Client: A phenylalanine sits on a helix of my target, between a pair of glutamates and an asparagine. The protein is a NADAR domain-containing protein from Stentor coeruleus, possibly just one domain of it.

The target sequence is: MEESKPIYFSFGAKAKVIDKSYVFLSNFYESPFTVGGHTYRTVEHYFQSQKTEDEESKFIIINALTPGSAKGLGRKLQIDRELWQQIRVNVMRNAIFLKFSLNPDLKEKLIATGTRDLREFSPRDKFWGGSCKNSQNTLGKIIMSVREELKNHKDNQ

My starting nanobody, numbered sequentially rather than by an antibody scheme, is: QVQLVESGGGLVQAGGSLRLSCAASGFNFSLALLYWYRQAPGKEREWVAAISYNGDNTRYADSVKGRFTISRDNAKNTVYLQMNSLKPEDTAVYYCNVKEETPEGSYPQYWGQGTQVTVSA

Co-folded model of the target and the binder:
């Protein structure tokens, strides 16, 4: 029985293990969706904006010209870090679900990955990333969970 | 030199309308987030409305939602605030504000001089 190799994805890293055809899996990939009256260009914009309930601060983050800028702005927010650590996985899962359910072309690409293991190339981030031996691959696990949920919706149509 | 010049303020009766304009120069208007703020006498300046650089996103303070509309014309380097169903509590100096993203990821901001809006009962 032949097993498929893991898919390593990244927006901008240049390691040989990265399959650039899967850049759409990155939180930095352009994947616009609208929820609650806000349009979010990327998962990163959404994720960072959920750190605050202040509408002025949300607007600045949501409209950052790059996902890198959105990340930097989110890191500067004064937040309850213990509360954020409790909810951030759920926030990420909501973002990933919205990205793939509301972008049909990305949904099809995600489903086309079949049952392959999806791993973010992020050697310094052991919680979200999946490129090191001790990495938890939390982002990859979320994406694979959403992949399975979206397959079930497609099968029931 | 960054310049923001507001106009269109004045005296109006409750229920009336005004359109504010803010003409901008000295920066890349098409990459800027644009805001209206207001400050009533003796009160802190408060945010009123915001519009993204391409106009796709707008947001309003709850106190003006449904009555005010922000818009921009990037060809004329101008941001507008259409104010309908005006109330005496809308009386304030209205300020145009721009936040410009730099290549370094900072957001320096610039303010206009303001335009007075007075709504009589």
């Amino acid at each position: 029985m032949e097993e498929s190799k893991p898919i390593y994805f990244s927006f901008g890293a240049k390691a040989k293990v990265i399959d650039k055809s899967y850049v759409f899996l990155s939180n930095f990939y352009e994947s616009p969706f609208t929820v609650g009256g806000h349009t979010y260009r990327t998962v990163e914009h959404y994720f960072q904006s959920q750190k605050t309930e202040d509408e002025e601060s949300k607007f600045i983050i949501i409209n950052a010209l790059t996902p890198g800028s959105a990340k930097g702005l989110g890191r500067k927010l004064q937040i309850d870090r213990e509360l954020w650590q409790q909810i951030r996985v759920n926030v990420m899962r909501n973002a990933i679900f919205l990205k793939f359910s509301l972008n049909p072309d990305l949904k099809e690409k995600l489903i086309a990955t079949g049952t392959r293991d999806l791993r973010e190339f992020s050697p310094r981030d052991k919680f979200w990333g999946g490129s090191c031996k001790n990495s938890q691959n939390t982002l990859g696990k979320i994406i694979m969970s959403v992949r399975e949920e979206l397959k079930n919706h497609k099968d029931n149509q | 030199q960054v310049q923001l010049v507001e106009s269109g303020g004045g005296l109006v009766q409750a229920g009336g309308s005004l359109r504010l304009s803010c003409a901008a120069s000295g920066f890349n208007f098409s990459l800027a987030l644009l805001y209206w703020y207001r400050q009533a006498p003796g009160k802190e300046r408060e945010w009123v409305a915001a519009i993204s650089y391409n106009g796709d996103n707008t947001r309003y303070a709850d106190s003006v939602k449904g009555r005010f509309t922000i818009s921009r014309d990037n060809a004329k380097n101008t941001v507008y605030l259409q104010m309908n169903s005006l109330k005496p509590e809308d009386t304030a100096v209205y300020y145009c504000n721009v936040k410009e993203e730099t290549p370094e990821g900072s957001y320096p901001q610039y303010w206009g001089q303001g335009t007075q809006v007075t709504v009589s009962a």

Consultant: Every structure and binding effect here is computed, and none is measured. Each design is compared with the parent sequence, meaning the best so far.

Client: What happens with R59T in the nanobody's CDR2, together with G105P in CDR3?

Consultant: The pair is inferior by the score. Neither it nor the starting nanobody is placed reliably on the target, so there are no contacts to compare. One change removes a positive charge and the other stiffens a loop, but their effects cannot be separated.

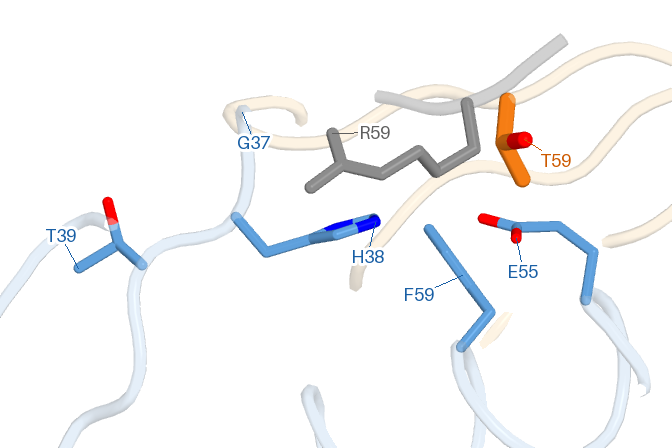
R59T is shown near target His38, Glu55 and Phe59, with the old side chain gray, the new one orange and target residues blue. Throughout, dashed lines are the polar contacts of just the one model drawn; only those that persist from model to model count as bonds in the text.

Client: And A50V, in CDR2?

Consultant: It is predicted to destabilize the complex. Valine puts a branched side chain where there was only a methyl group. Crowding is possible, though the binding geometry is too uncertain to show it.

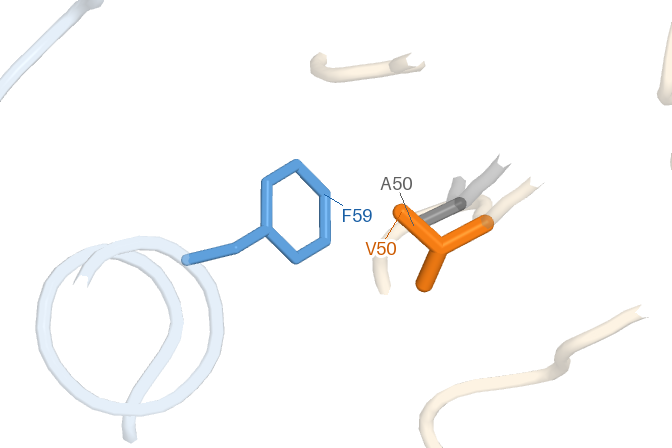
A50V is shown with target Phe59.

Client: How does N57H fare, in the same loop?

Consultant: This design is also inferior by the score. Histidine can still hydrogen bond, but its ring is larger than asparagine's amide. Without a dependable placement, I cannot tie the loss to any contact.

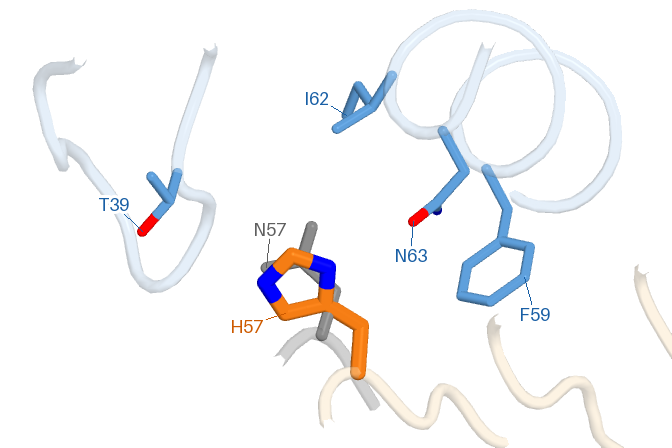
N57H is shown with target Phe59, Ile62 and Asn63.

Client: What about Y107D, in CDR3?

Consultant: The prediction is a less stable complex. A broad aromatic surface gives way to a short, charged group, which is generally costly to bury. That may be the reason, but the docking remains unresolved.

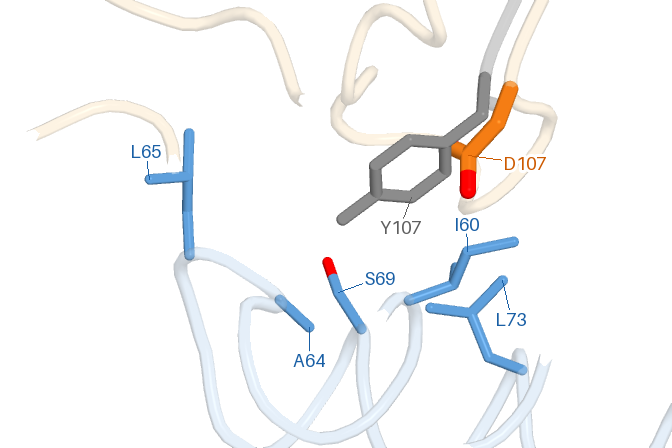
Y107D is shown with target Ile60, Ser69 and Leu73.

Client: Suppose CDR2 takes both Y53I and R59I?

Consultant: By the score, that is inferior to the parent sequence. Two side chains capable of hydrogen bonding become pure hydrocarbon, and no trustworthy interface emerges. Either change could be responsible.

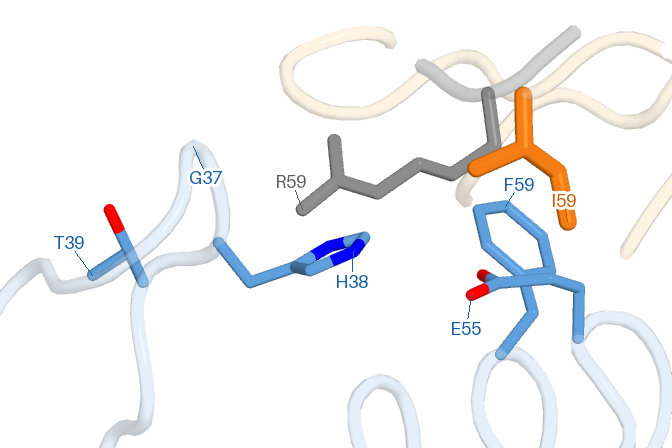
R59I is shown with target His38, Glu55 and Phe59.

Client: What does L31V do in CDR1?

Consultant: The score is essentially unchanged. The shorter hydrophobic side chain does have a modelled contact, resting against target Leu65 in a loop. That brings no clear advantage, so Leu31 stays in the nanobody.

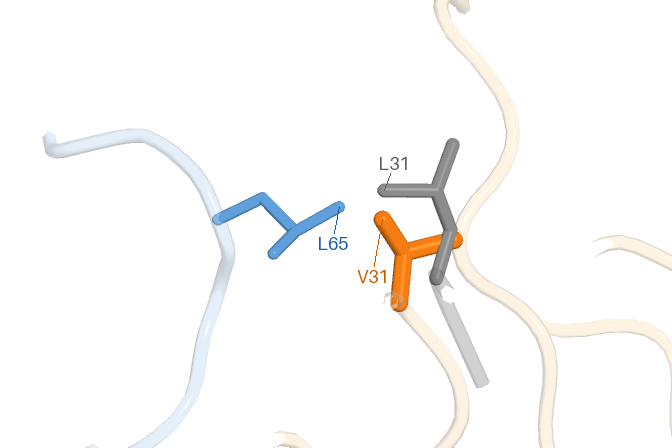
L31V is shown with target Leu65.

Client: And I51D, in CDR2?

Consultant: It is expected to destabilize the complex. This position usually points into a nanobody's own core, where a charge could disturb the loop's support. That is an inference from the fold, since no reliable contacts are available.

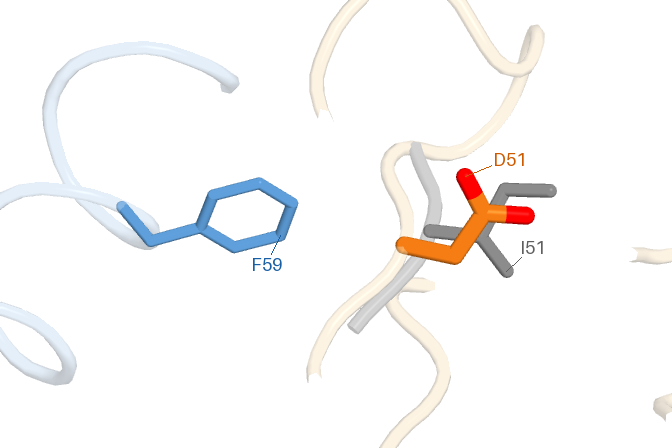
I51D is shown with target Phe59.

Client: How does Y107H compare?

Consultant: It comes out inferior by the score, again with no settled position on the target. Histidine keeps a ring, but a smaller, more polar one. Like the aspartate result, this suggests that tyrosine's large surface is useful.

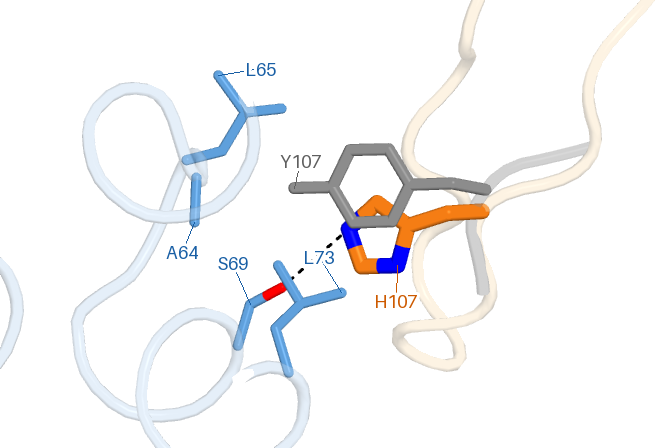
Y107H is shown with target Leu65, Ser69 and Leu73.

Client: What about Y53Q in CDR2 with Q109E in CDR3?

Consultant: Together they are predicted to stabilize the complex, and this becomes the parent sequence. The uncertain placement gives way to a defined interface. The nanobody's Gln53 hydrogen bonds to the backbone of target Asn63 and lies against target Leu65, while its Glu109 makes no lasting contact. A flexible amide seems well suited to reaching that backbone, but neither change is tested alone, so the credit is shared.

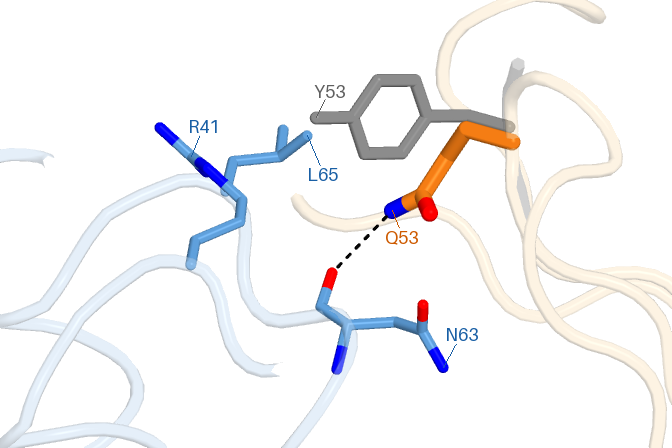
Y53Q is shown with target Arg41, Asn63 and Leu65.

Client: From there, what does E101Q do in CDR3?

Consultant: The score stays about level, so the nanobody retains Glu101. Both side chains contact target Leu65 and hydrogen bond to its backbone, while only glutamate also bonds to target Ser69. Apparently the charge and that extra bond matter little.

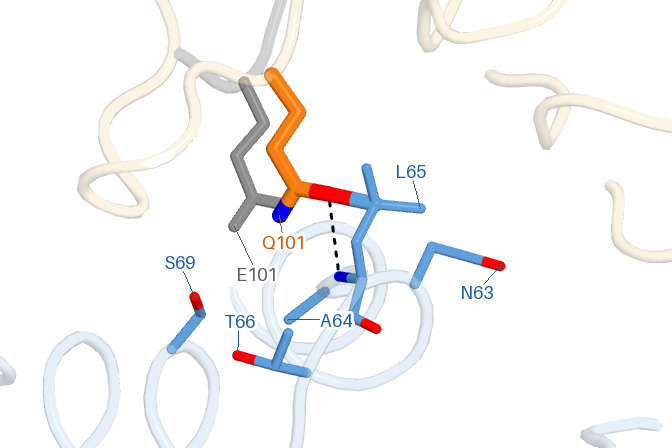
E101Q is shown with target Leu65, Thr66 and Ser69.

Client: And L33K, in CDR1?

Consultant: That is predicted to destabilize the complex severely. The nanobody's Leu33 nestles against target Ile60 and Asn63, and with lysine the model can no longer place the binder reliably. The likely problem is a charged group entering a snug, partly hydrophobic contact.

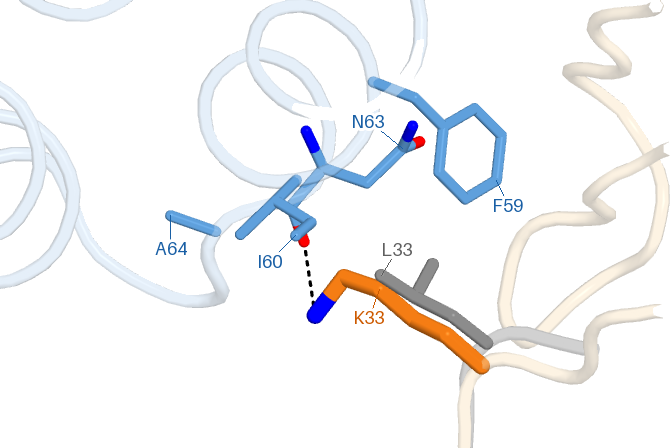
L33K is shown with target Phe59, Ile60 and Asn63.

Client: What comes of K99V, in CDR3?

Consultant: It is far inferior by the score. The nanobody's Lys99 forms a salt bridge with target Glu56 and lies along target Ile60, whereas valine leaves no credible docking. Lysine probably suits this spot by offering both a long hydrocarbon stem and a charged tip. Valine has neither the reach nor the charge.

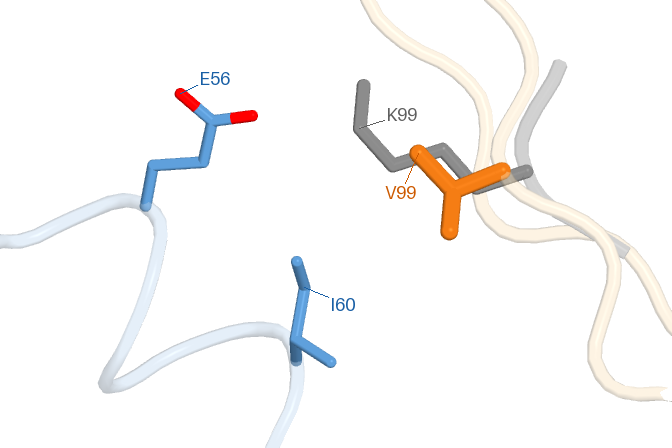
K99V is shown with target Glu56 and Ile60.

Client: What if A50V is combined with Q53L?

Consultant: The predicted destabilization is large, and the defined interface disappears. In the parent sequence, Ala50 sits against target Phe59, where valine may be too bulky. Leucine also cannot make Gln53's side-chain hydrogen bond to the target backbone. A50V is already unfavorable alone in the starting nanobody, so I cannot assign this loss to Q53L.

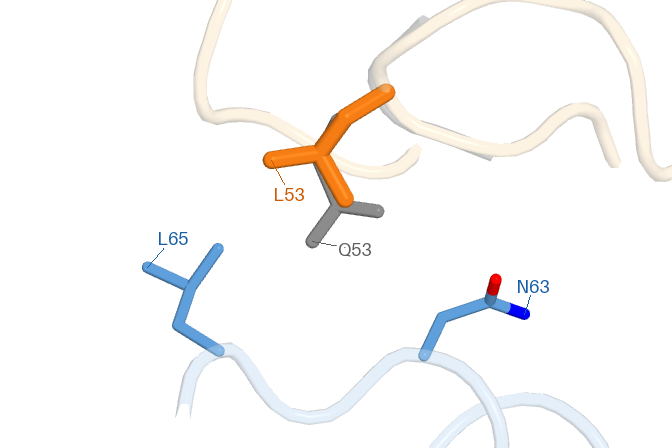
Q53L is laid onto the parent sequence's pose, with target Asn63 and Leu65.

Client: How about N57D, in CDR2?

Consultant: This design is far superior by the score and becomes the parent sequence. Like asparagine, aspartate contacts target Phe59 and hydrogen bonds to target Asn63. Elsewhere, the nanobody's Leu33 and Ser52 gain contacts with that phenylalanine. A carboxylate may accept the hydrogen bond more strongly while keeping a compact shape that histidine lacks, although such similar contacts do not fully explain so large a gain.

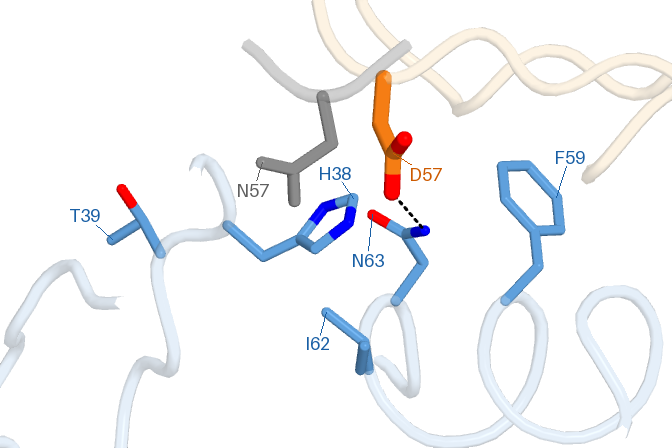
N57D is shown with target His38, Phe59 and Asn63.

Client: What is the effect of Y107V, in CDR3?

Consultant: It is predicted to destabilize the complex. Tyrosine spans target Ile60, Ser69 and Leu73, but valine only grazes Leu73. The nanobody's Trp47 also loses contact with target Glu56, and its Ser52 with target Phe59. In exchange, its Lys99 regains the salt bridge to Glu56, absent in the current parent sequence, and its Glu101 meets target Ala64. Those gains evidently do not compensate. Since aspartate, histidine and valine all fall short, I infer that this patch prefers a large aromatic side chain.

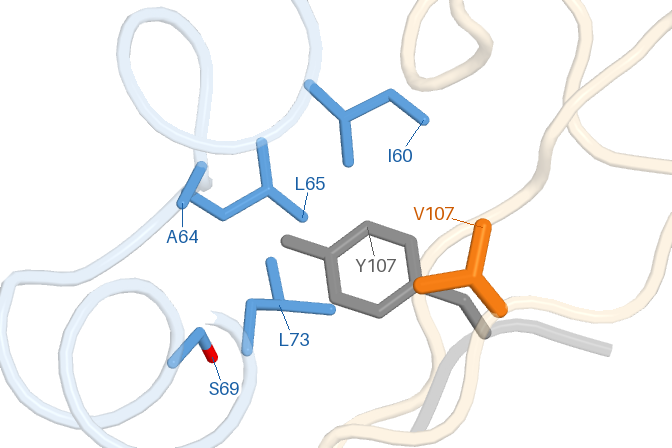
Y107V is shown with target Ile60, Ser69 and Leu73.

Client: And Y35L, in CDR1?

Consultant: That one is superior by the score and is carried forward. Tyrosine lies against target Phe59, while leucine only brushes target Glu56. The contacts do not explain the improvement, though a smaller side chain might let its neighbors settle more comfortably.

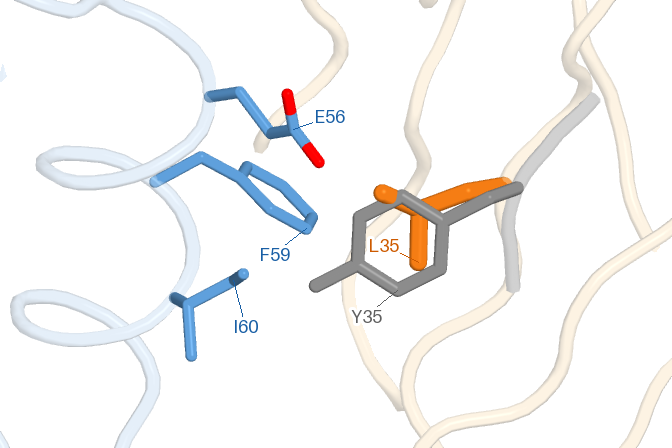
Y35L is shown with target Glu56, Phe59 and Ile60.

Client: Which design is best overall?

Consultant: The one carrying Y35L, Y53Q, N57D and Q109E. It is far superior to the start by the score, and its interface is predicted with confidence.

Its sequence is: QVQLVESGGGLVQAGGSLRLSCAASGFNFSLALLLWYRQAPGKEREWVAAISQNGDDTRYADSVKGRFTISRDNAKNTVYLQMNSLKPEDTAVYYCNVKEETPEGSYPEYWGQGTQVTVSA

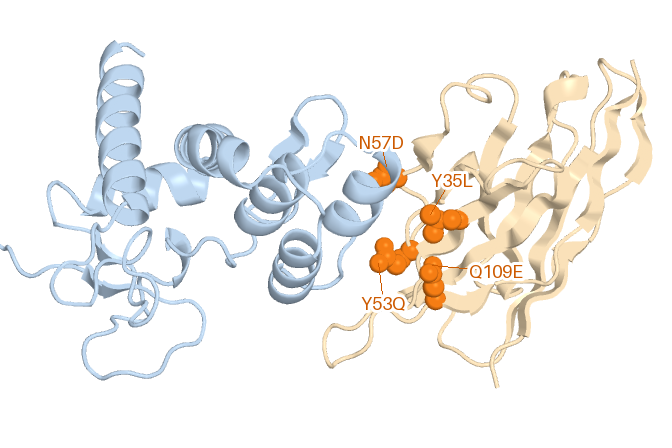
The whole final complex is shown with the target pale blue, the binder pale orange and the side chains that differ from the start as orange spheres.

Client: So what does this target want from a binder?

Consultant: The predictions favor a close fit around target Phe59, Ile60 and Asn63. The nanobody's Leu33, Ala50, Ser52, Asp57 and Arg59 all meet that phenylalanine. Position 33 appears to need a hydrophobic side chain, 50 a very small one, and 57 a compact hydrogen-bond acceptor for target Asn63, preferably aspartate. At 35, leucine is favored over tyrosine.

Toward the acidic end of the helix, the nanobody's Arg59 forms a salt bridge with target Glu55 and hydrogen bonds to target His38 on a strand. Framework Tyr37 hydrogen bonds to target Glu56, and framework Trp47 rests against both glutamates, though neither framework position is varied. Lysine is favored at nanobody position 99, where the final model keeps the contact with target Ile60 but not the salt bridge.

At the other end, the predictions favor polar side chains that reach the target backbone: Gln53 for Asn63, and glutamate or glutamine at 101 for Leu65. The nanobody's position 107 does best with tyrosine, which finally rests on target Leu73.

The changes they disfavor in the nanobody are lysine at 33, valine at 50 or 99, aspartate at 51, histidine at 57 and smaller side chains at 107. Replacing Arg59 or putting a hydrocarbon side chain at 53 also looks risky, though that evidence comes only from paired changes.